The target is a TNase-like domain-containing protein from a Candidatus Manganitrophaceae bacterium: MFKHINKIKYSLIWSVFFFFPAYAASAEPHFSYSFTGTVMEVLEGDLLVLLHKGKFAQVRLSDIDCPEEGQPFSKESKQFSAMLVFSGPVTVHVKELNTKGQAVGEVVLMDKGLNLNRELVKAGLAWWRWKKTDDTSYGDLEEAARKKKIGLWTLENPIPPWEFHLKKDGHS

The starting binder is a nanobody: QVQLVESGGGLVQPGGRLRLSCAASGFTFSRATMQWYRQSPGTERELVAAIGPGVGYIDYGDSVKGRFTISRDNAKTTVYLEMNSLKPEDTATYYCSARTKGVVYWGRGTQVTVSS

Computed backbone of the complex, before any changes:
């Protein structure tokens, strides 16, 4: 039994696709779950549609945020993810399910062993979500991309997606 | 063992200023995201300011932007909150928080009271 990081045995796998009953999980340790699937569509640089055991699931990349539609490099982030994830099956290491029913996790290309989340940051095509996540190795990758002035970091004043949302929403 | 010790709270007049400090130990401070939260009785704890590892990772709650400044000194393993133009609604217990390696740690808090 893997203590509080996994336990998990997992009667809750069902949560990934529809809804989850999360009992036991309210206390903390976070549980994690992995599954393998084929990427059928890339909706955004950080949002994928996978086919797993005959069912579709939306996967949001954890720890990072790609530019949104309307921001510079939005298309480039989407194209970058597409070029990587259509080469073969991927493994998703799920950290949580968000309120939209999307699995939130790290996506690893099975044939290359590359972590898509990290490759996007390394390429200057995503920000680390530093306020809401705690894997500071993403911060190291972002800093390296900033020093190399690649992707997003060629812009004078790049606006992260969470600030772009607020401006675009406009409502008080 | 992680320790966060806040200091610098007290009673101050409206329009006044205070500087809070949080001395940290027991973790790699330079790699941690440090935060200040505050809570008044009967309210939920709210984010006041955050500072991450590296340069440029700073954010503020809307109600304190332009009045408060967060900073850190990695050599002294201390995070600061400079509070200017204090208002009665800033009255709260202020907590230092550290996020490191998947865990959030909290200090005991320091009281700030803004009243004439």
């Amino acid at each position: 039994m893997f203590k509080h990081i996994n336990k998990i045995k997992y009667s809750l796998i069902w949560s990934v696709f529809f809804f989850f009953p999360a009992y036991a999980a309210s206390a903390e340790p976070h549980f994690s779950y992995s599954f393998t699937g084929t990427v059928m569509e890339v909706l955004e640089g950080d949002l994928l549609v996978l086919l797993h055991k005959g069912k579709f699931a939306q996967v949001r990349l954890s720890d990072i945020d790609c530019p949104e539609e309307g921001q510079p490099f939005s298309k480039e982030s989407k194209q970058f993810s597409a070029m990587l994830v259509f080469s073969g099956p991927v493994t998703v290491h799920v950290k949580e399910l968000n309120t939209k029913g999307q699995a939130v996790g790290e996506v690893v290309l099975m044939d290359k062993g590359l972590n898509l989340n990290r490759e996007l940051v390394k390429a200057g095509l995503a920000w680390w979500r530093w306020k809401k996540t705690d894997d500071t190795s993403y911060g190291d990758l972002e800093e390296a991309a900033r020093k190399k002035k690649i992707g997003l970091w060629t812009l004078e004043n790049p606006i992260p997606p969470w600030e772009f949302h607020l401006k675009k929403d406009g409502h008080s | 063992q992680v320790q966060l010790v806040e200091s610098g709270g007290g009673l101050v007049q409206p329009g006044g200023r205070l500087r809070l400090s949080c001395a940290a130990s027991g973790f790699t401070f330079s790699r941690a995201t440090m935060q200040w939260y505050r809570q008044s009785p009967g309210t939920e704890r709210e984010l006041v300011a955050a500072i991450g590892p590296g340069v440029g990772y700073i954010d503020y709650g809307d109600s304190v932007k332009g009045r408060f400044t967060i900073s850190r000194d990695n050599a002294k393993t201390t995070v600061y909150l400079e509070m200017n133009s204090l208002k009665p609604e800033d009255t709260a217990t202020y907590y230092c928080s550290a996020r490191t390696k998947g865990v959030v740690y909290w200090g005991r808090g320091t009281q700030v009271t803004v009243s004439s």

Residues are numbered sequentially along each chain, not by an antibody scheme. The target site combines loop residues Trp128 and Trp130 to Asp134 with helical residues Thr136, Ser137, Gly139, Asp140, Glu142 and Glu143. The nanobody meets it with its binding loops, CDR1, CDR2 and CDR3.

All structures and binding effects here come from calculation, not experiment. Each design is built on and compared with the reference, the best design so far, initially the starting nanobody.

## Asparagine at 99

What does Arg99→Asn do in the binder's CDR3?

It is predicted to destabilize the complex. Arg99 forms a salt bridge with target Asp134, which short, neutral asparagine cannot reproduce. That loss is a plausible cause, although the design cannot be placed reliably.

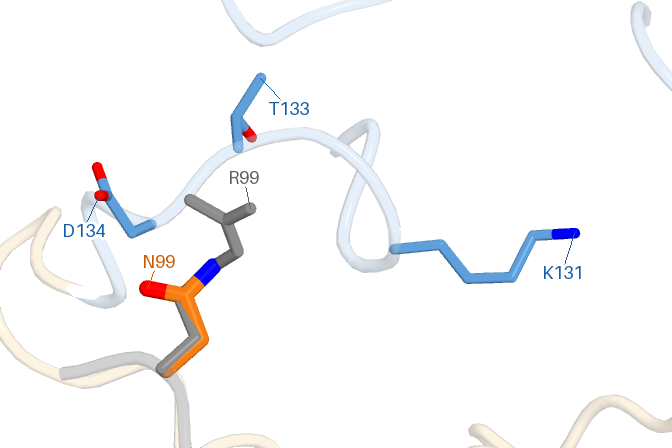
Arg99→Asn is overlaid on the reference pose, with the old side chain gray, the new one orange, and target Lys131, Thr133 and Asp134 blue. These views use one predicted model apiece and draw its polar contacts as dashes; the text follows the consensus of the predictions, so the two can differ.

## Phenylalanine at 53

How does Pro53→Phe fare in CDR2?

The design is less likely to bind, by the model. Pro53 rests against target Trp128. Phenylalanine may be too bulky or may loosen the loop, but its contacts are uncertain.

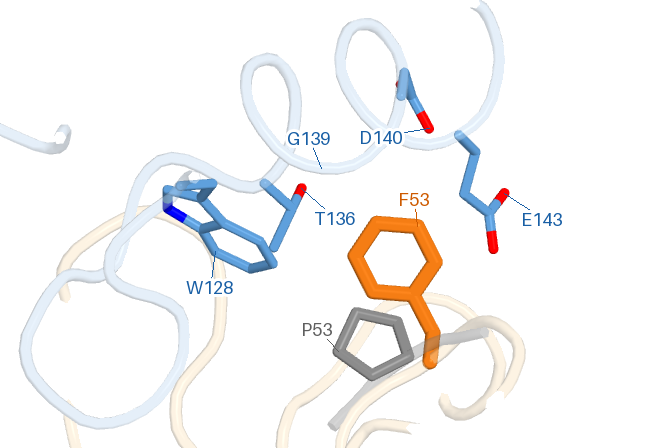
Pro53→Phe appears with target Trp128, Gly139 and Glu143.

## Positions 50, 57 and 99

What follows from Ala50→Gly and Tyr57→Phe in CDR2, together with Arg99→Asn?

The combination is predicted to destabilize the complex, and no dependable pose emerges. It removes the methyl group against target Trp130, the tyrosine hydroxyl suited to bonding with target Glu142, and the charge paired with target Asp134. Arg99→Asn is unfavorable alone, so the other replacements cannot be judged.

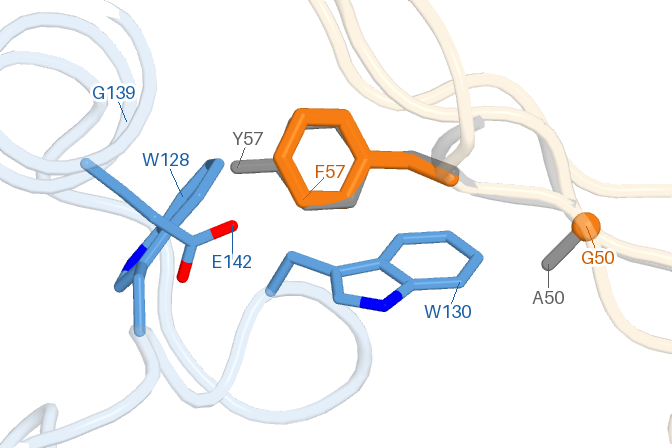
Tyr57→Phe and Ala50→Gly are overlaid on the reference pose beside target Trp128, Trp130 and Glu142.

## Arginine at 57

What happens with Tyr57→Arg?

By the model, this design is far more likely to bind, and it becomes the reference. Tyr57 lies against target Trp128, Trp130 and Glu142, hydrogen-bonding to the last. Arg57 keeps the tryptophan packing, forms salt bridges with target Glu142 and Glu143, and hydrogen-bonds to the backbone of target Gly139. Its long chain and positive tip appear to suit aromatic rings bordered by acids.

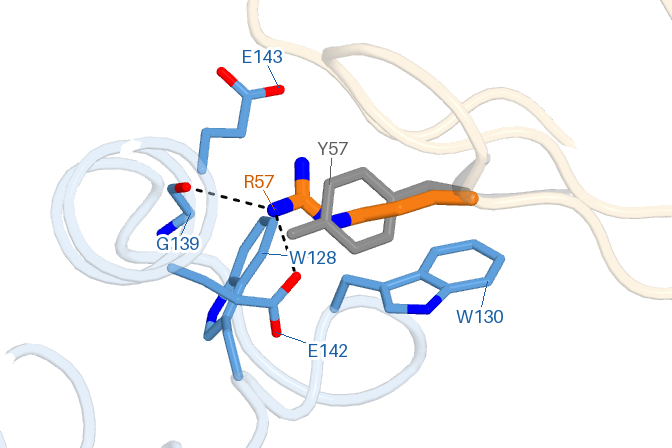
Tyr57→Arg is shown with target Trp128, Trp130, Gly139, Glu142 and Glu143.

## Threonine at 31

How does Arg31→Thr in CDR1 affect the complex?

Destabilization is predicted. Arg31 hydrogen-bonds to target Thr136 and forms a salt bridge with target Asp140. Threonine only grazes Thr136 and the binder shifts, suggesting that reach or charge matters here.

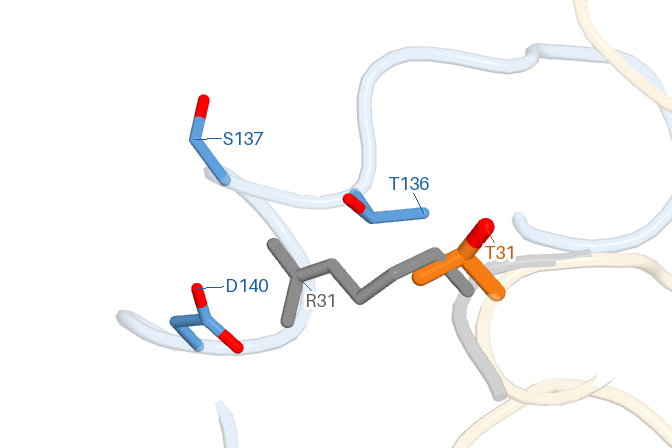
Arg31→Thr appears with target Thr136, Ser137 and Asp140.

## Leucine at 57

What is the effect of Arg57→Leu?

Binding becomes less likely, by the model. Leucine still lies against target Trp128 and Trp130 but loses the polar links to Gly139, Glu142 and Glu143. Binder Asp59 also stops packing against target Lys131. Covering the tryptophans seems to be only part of arginine's contribution.

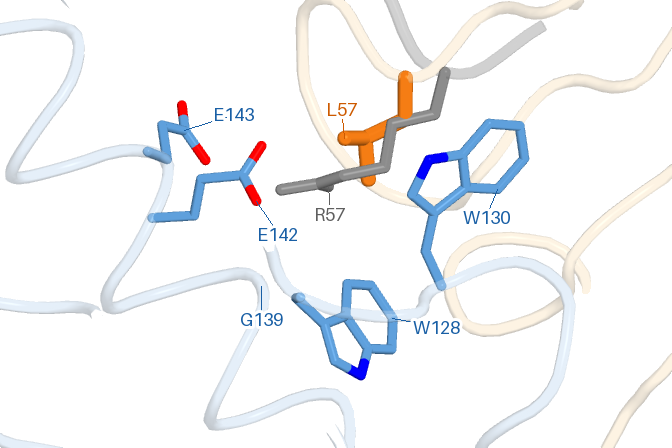
Arg57→Leu is drawn with target Trp128, Trp130, Glu142 and Glu143.

## Positions 31, 33 and 53

How do Arg31→Tyr and Thr33→Tyr in CDR1 fare alongside Pro53→Asn?

They are predicted to destabilize the complex greatly. The replacements remove the charge facing target Asp140 and alter the residues lying against target Trp130 and Trp128. Without a trustworthy pose, the new contacts are unknown, and no single replacement can be blamed.

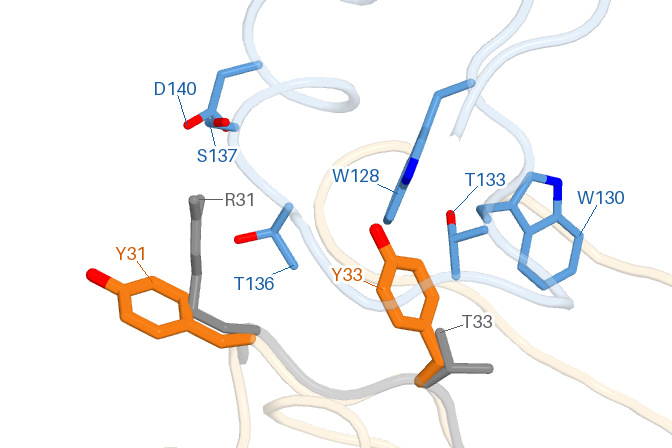
Thr33→Tyr and Arg31→Tyr are overlaid on the reference pose near target Trp130, Thr136 and Asp140.

## Arginine at 33

What does Thr33→Arg do?

This replacement is predicted to stabilize the complex and joins the reference. Threonine packs only against target Trp130, whereas arginine also lies along target Lys131 and hydrogen-bonds to its backbone. The extra reach apparently outweighs the loss of a hydrogen bond from binder Arg99 to the backbone of target Lys132.

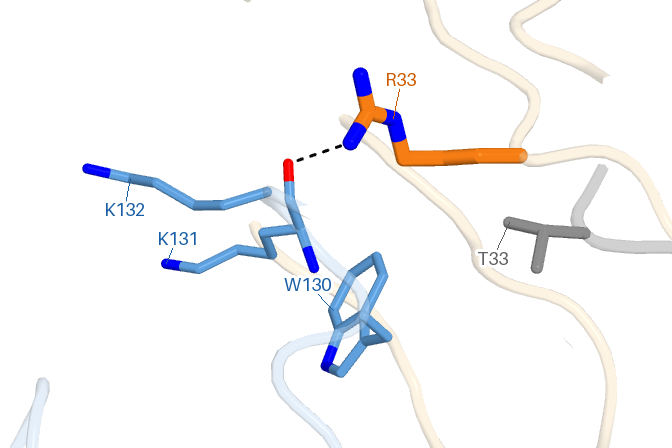
Thr33→Arg appears with target Trp130, Lys131 and Lys132.

## Aspartate at 28

What comes of Thr28→Asp in CDR1?

The design is about as likely to bind as the reference, by the model, and is not kept. Neither residue makes a lasting target contact. The binder shifts, with its Val104 gaining a backbone hydrogen bond to target Ala25 and its Tyr105 meeting target Ala24, to no evident benefit.

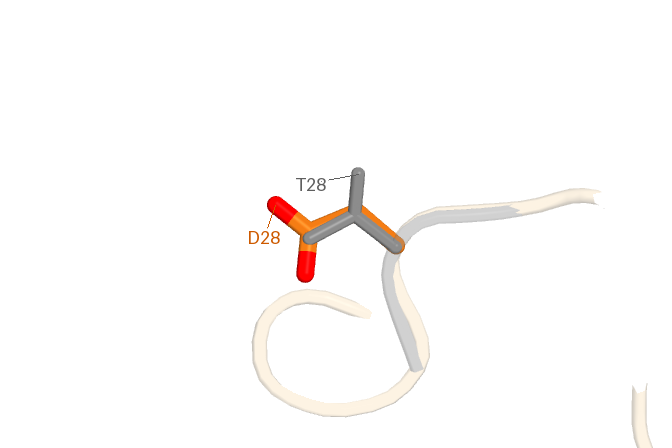
Thr28→Asp is shown with the old binder overlaid on the new pose and no target residue near enough to draw.

## Histidine at 57

How does Arg57→His compare with the reference?

The model makes it less likely to bind. Histidine retains the target tryptophans, but a hydrogen bond replaces the salt bridge to target Glu142, and the bond to target Gly139 disappears. The binder moves, and its Arg33 stops packing against target Lys131. A shorter, mostly neutral side chain probably serves this acidic patch less well.

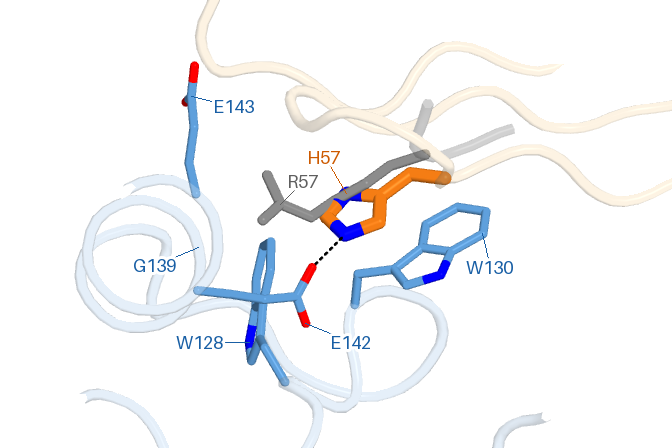
Arg57→His is drawn with target Trp128, Trp130, Gly139 and Glu142.

## Positions 33, 55 and 104

What happens when Arg33→Thr accompanies Val55→Ile in CDR2 and Val104→Thr in CDR3?

Together they are predicted to destabilize the complex. Thr33 keeps target Trp130 but loses Lys131, whose backbone now bonds to binder Arg99. Position 55 trades a backbone hydrogen bond to target Glu143 for a glancing contact, and position 104 has no stable partner either way. Reversing the earlier gain at 33 may explain the result.

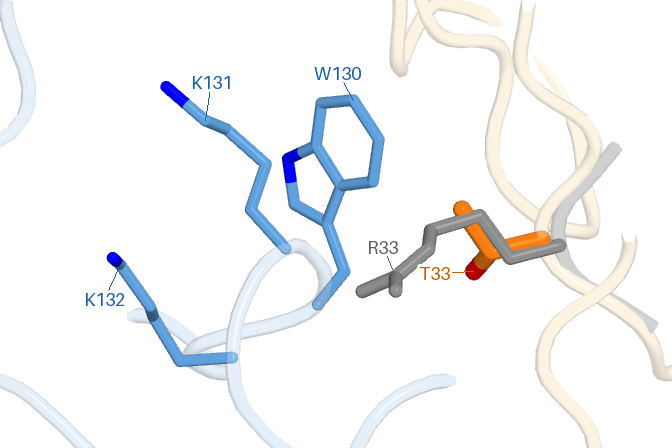
Arg33→Thr appears with target Trp130, Lys131 and Lys132.

## Tyrosine at 57

What does Arg57→Tyr do with binder Arg33 present?

By the model, binding is far less likely. Tyrosine packs against target Trp128, Trp130 and Glu142 and hydrogen-bonds to Glu142, but the salt bridge and the bond to target Gly139 vanish as the binder shifts. This supports a role for arginine's charged tip.

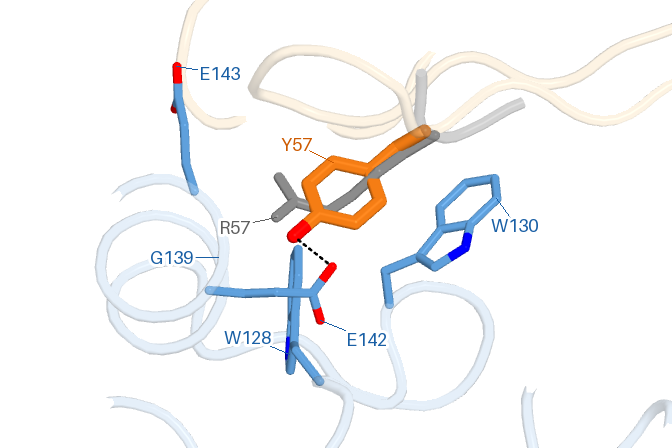
Arg57→Tyr is shown with target Trp128, Trp130, Gly139 and Glu142.

## Positions 55, 59 and 104

How do Val55→Pro and Asp59→Ser in CDR2 fare with Val104→Thr?

The set is predicted to stabilize the complex, and all three enter the reference. Ser59 preserves packing against target Trp130 and Lys131, with a hydrogen bond replacing the salt bridge to Lys131. Pro55 gives up the backbone bond to target Glu143 and only brushes it, while Thr104 has no consistent contact. These contacts do not explain the gain. Proline may stiffen the loop, or serine may be easier to bury, but neither is tested alone.

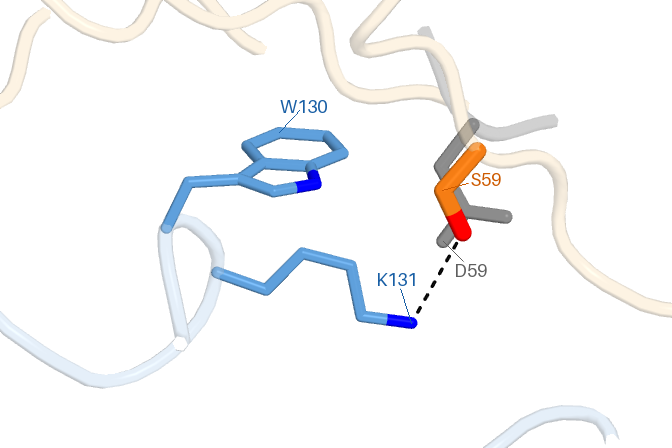
Asp59→Ser appears with target Trp130 and Lys131.

## Alanine at 31

What follows from Arg31→Ala?

The nanobody is less likely to bind, by the model. Like threonine, alanine merely skims target Thr136, losing the hydrogen bond there and the salt bridge to target Asp140. Both results suggest a need for a long, positive side chain.

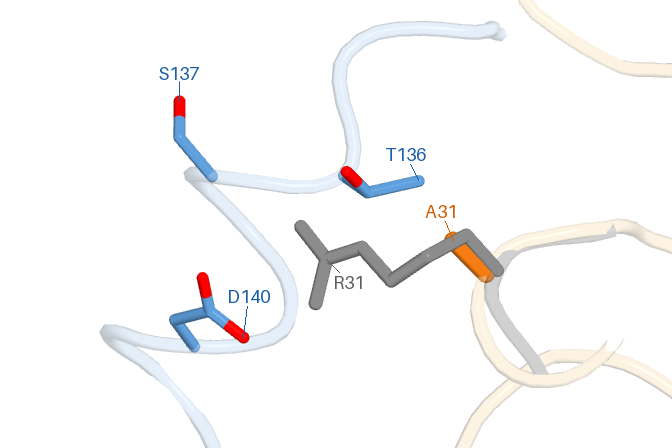
Arg31→Ala is drawn with target Thr136, Ser137 and Asp140.

## Leucine at 52

How does the complex respond to Gly52→Leu in CDR2?

A large destabilization is predicted. Gly52 lightly touches target Trp130. Leucine may crowd that ring or distort the loop, though no reliable pose is available to check.

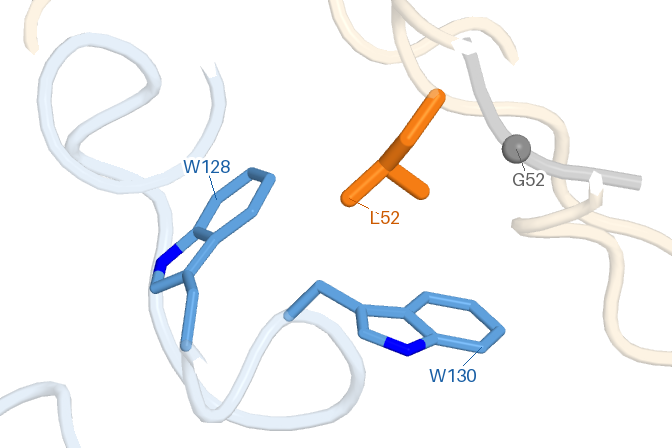
Gly52→Leu appears with target Trp128 and Trp130.

## Positions 54, 57 and 58

What do Gly54→Val, Arg57→Asp and Ile58→Phe do together in CDR2?

They leave the design far less likely to bind, by the model. Asp57 pairs with target Arg146, but loses arginine's links to target Trp128, Gly139 and the glutamates, and puts negative charge near Glu142. Val54 presses against target Trp128 and Gly139. Position 58 still only grazes target Trp130, and binder Ser59 loses its packing there. Charge repulsion plausibly contributes, but its share is unknown.

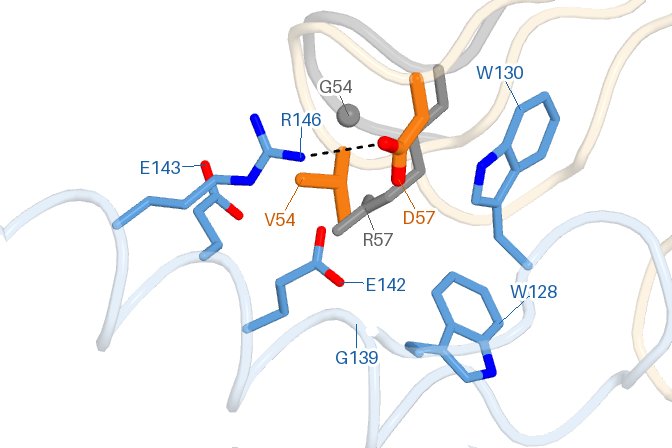
Arg57→Asp and Gly54→Val are shown with target Trp128, Trp130, Gly139, Glu142 and Arg146.

## Glutamine at 33

What is the effect of Arg33→Gln?

It is predicted to destabilize the complex. In this reference, Arg33 lies against target Trp130 and Lys131 and bonds to the Trp130 backbone. Glutamine keeps the Trp130 contacts and bonds to the Lys131 backbone, but no longer packs against Lys131. Threonine also lacks that packing, so arginine's length or charge may matter more than an added hydrogen bond.

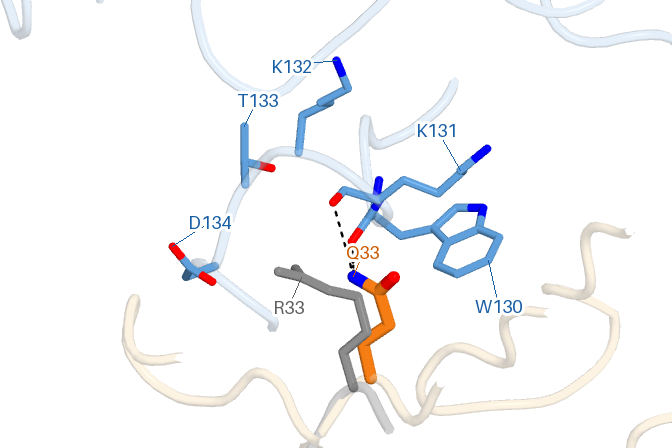
Arg33→Gln appears with target Trp130, Lys131 and Asp134.

## Alanine at 54

How does Gly54→Ala fare?

Binding is far less likely, by the model. Glycine scarcely meets target Glu143, whereas alanine packs against it, and binder Arg57 loses its bond to the backbone of target Gly139. Even a methyl group may disturb the loop's fit, which would agree with the result for the design containing Val54.

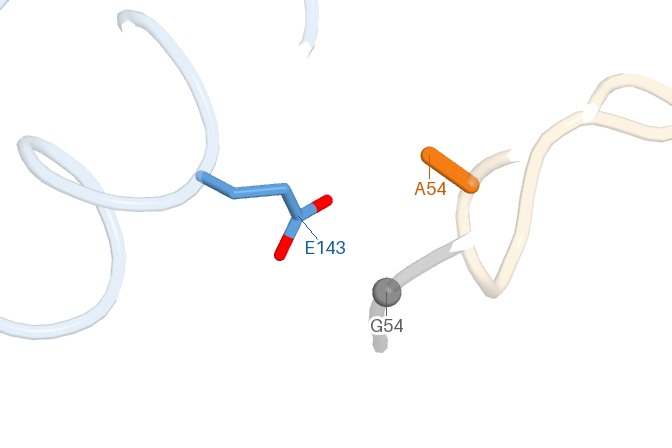
Gly54→Ala is drawn with target Glu143.

## What the target wants

The best design carries Thr33→Arg, Val55→Pro, Tyr57→Arg, Asp59→Ser and Val104→Thr. By the model, it is far more likely to bind than the starting nanobody, and its interface is predicted with confidence.

Its sequence is: QVQLVESGGGLVQPGGRLRLSCAASGFTFSRARMQWYRQSPGTERELVAAIGPGPGRISYGDSVKGRFTISRDNAKTTVYLEMNSLKPEDTATYYCSARTKGVTYWGRGTQVTVSS

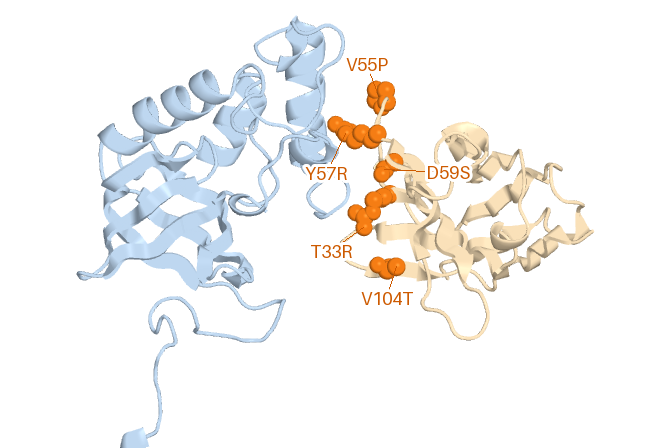
The final complex shows the target in pale blue and the binder in pale orange, with side chains that differ from the start as orange spheres.

The predictions favor long, positive side chains around the target's tryptophans and acids. The clearest case is binder Arg57, which lies against target Trp128 and Trp130 while reaching Gly139, Glu142 and Glu143. Binder Arg31 and Arg99 pair with target Asp140 and Asp134, respectively, and binder Arg33 spans target Trp130 and Lys131.

Elsewhere in CDR2, they favor compact residues: glycine at 52 and 54, and Pro53 against target Trp128. Binder Ala50 and Ser59 sit against target Trp130, but their support, like that for Pro55 and Thr104, comes only from combined replacements. The predictions argue against shortening or neutralizing the interface arginines, adding bulk at binder positions 52 to 54 and, less certainly, placing an acid beside target Glu142.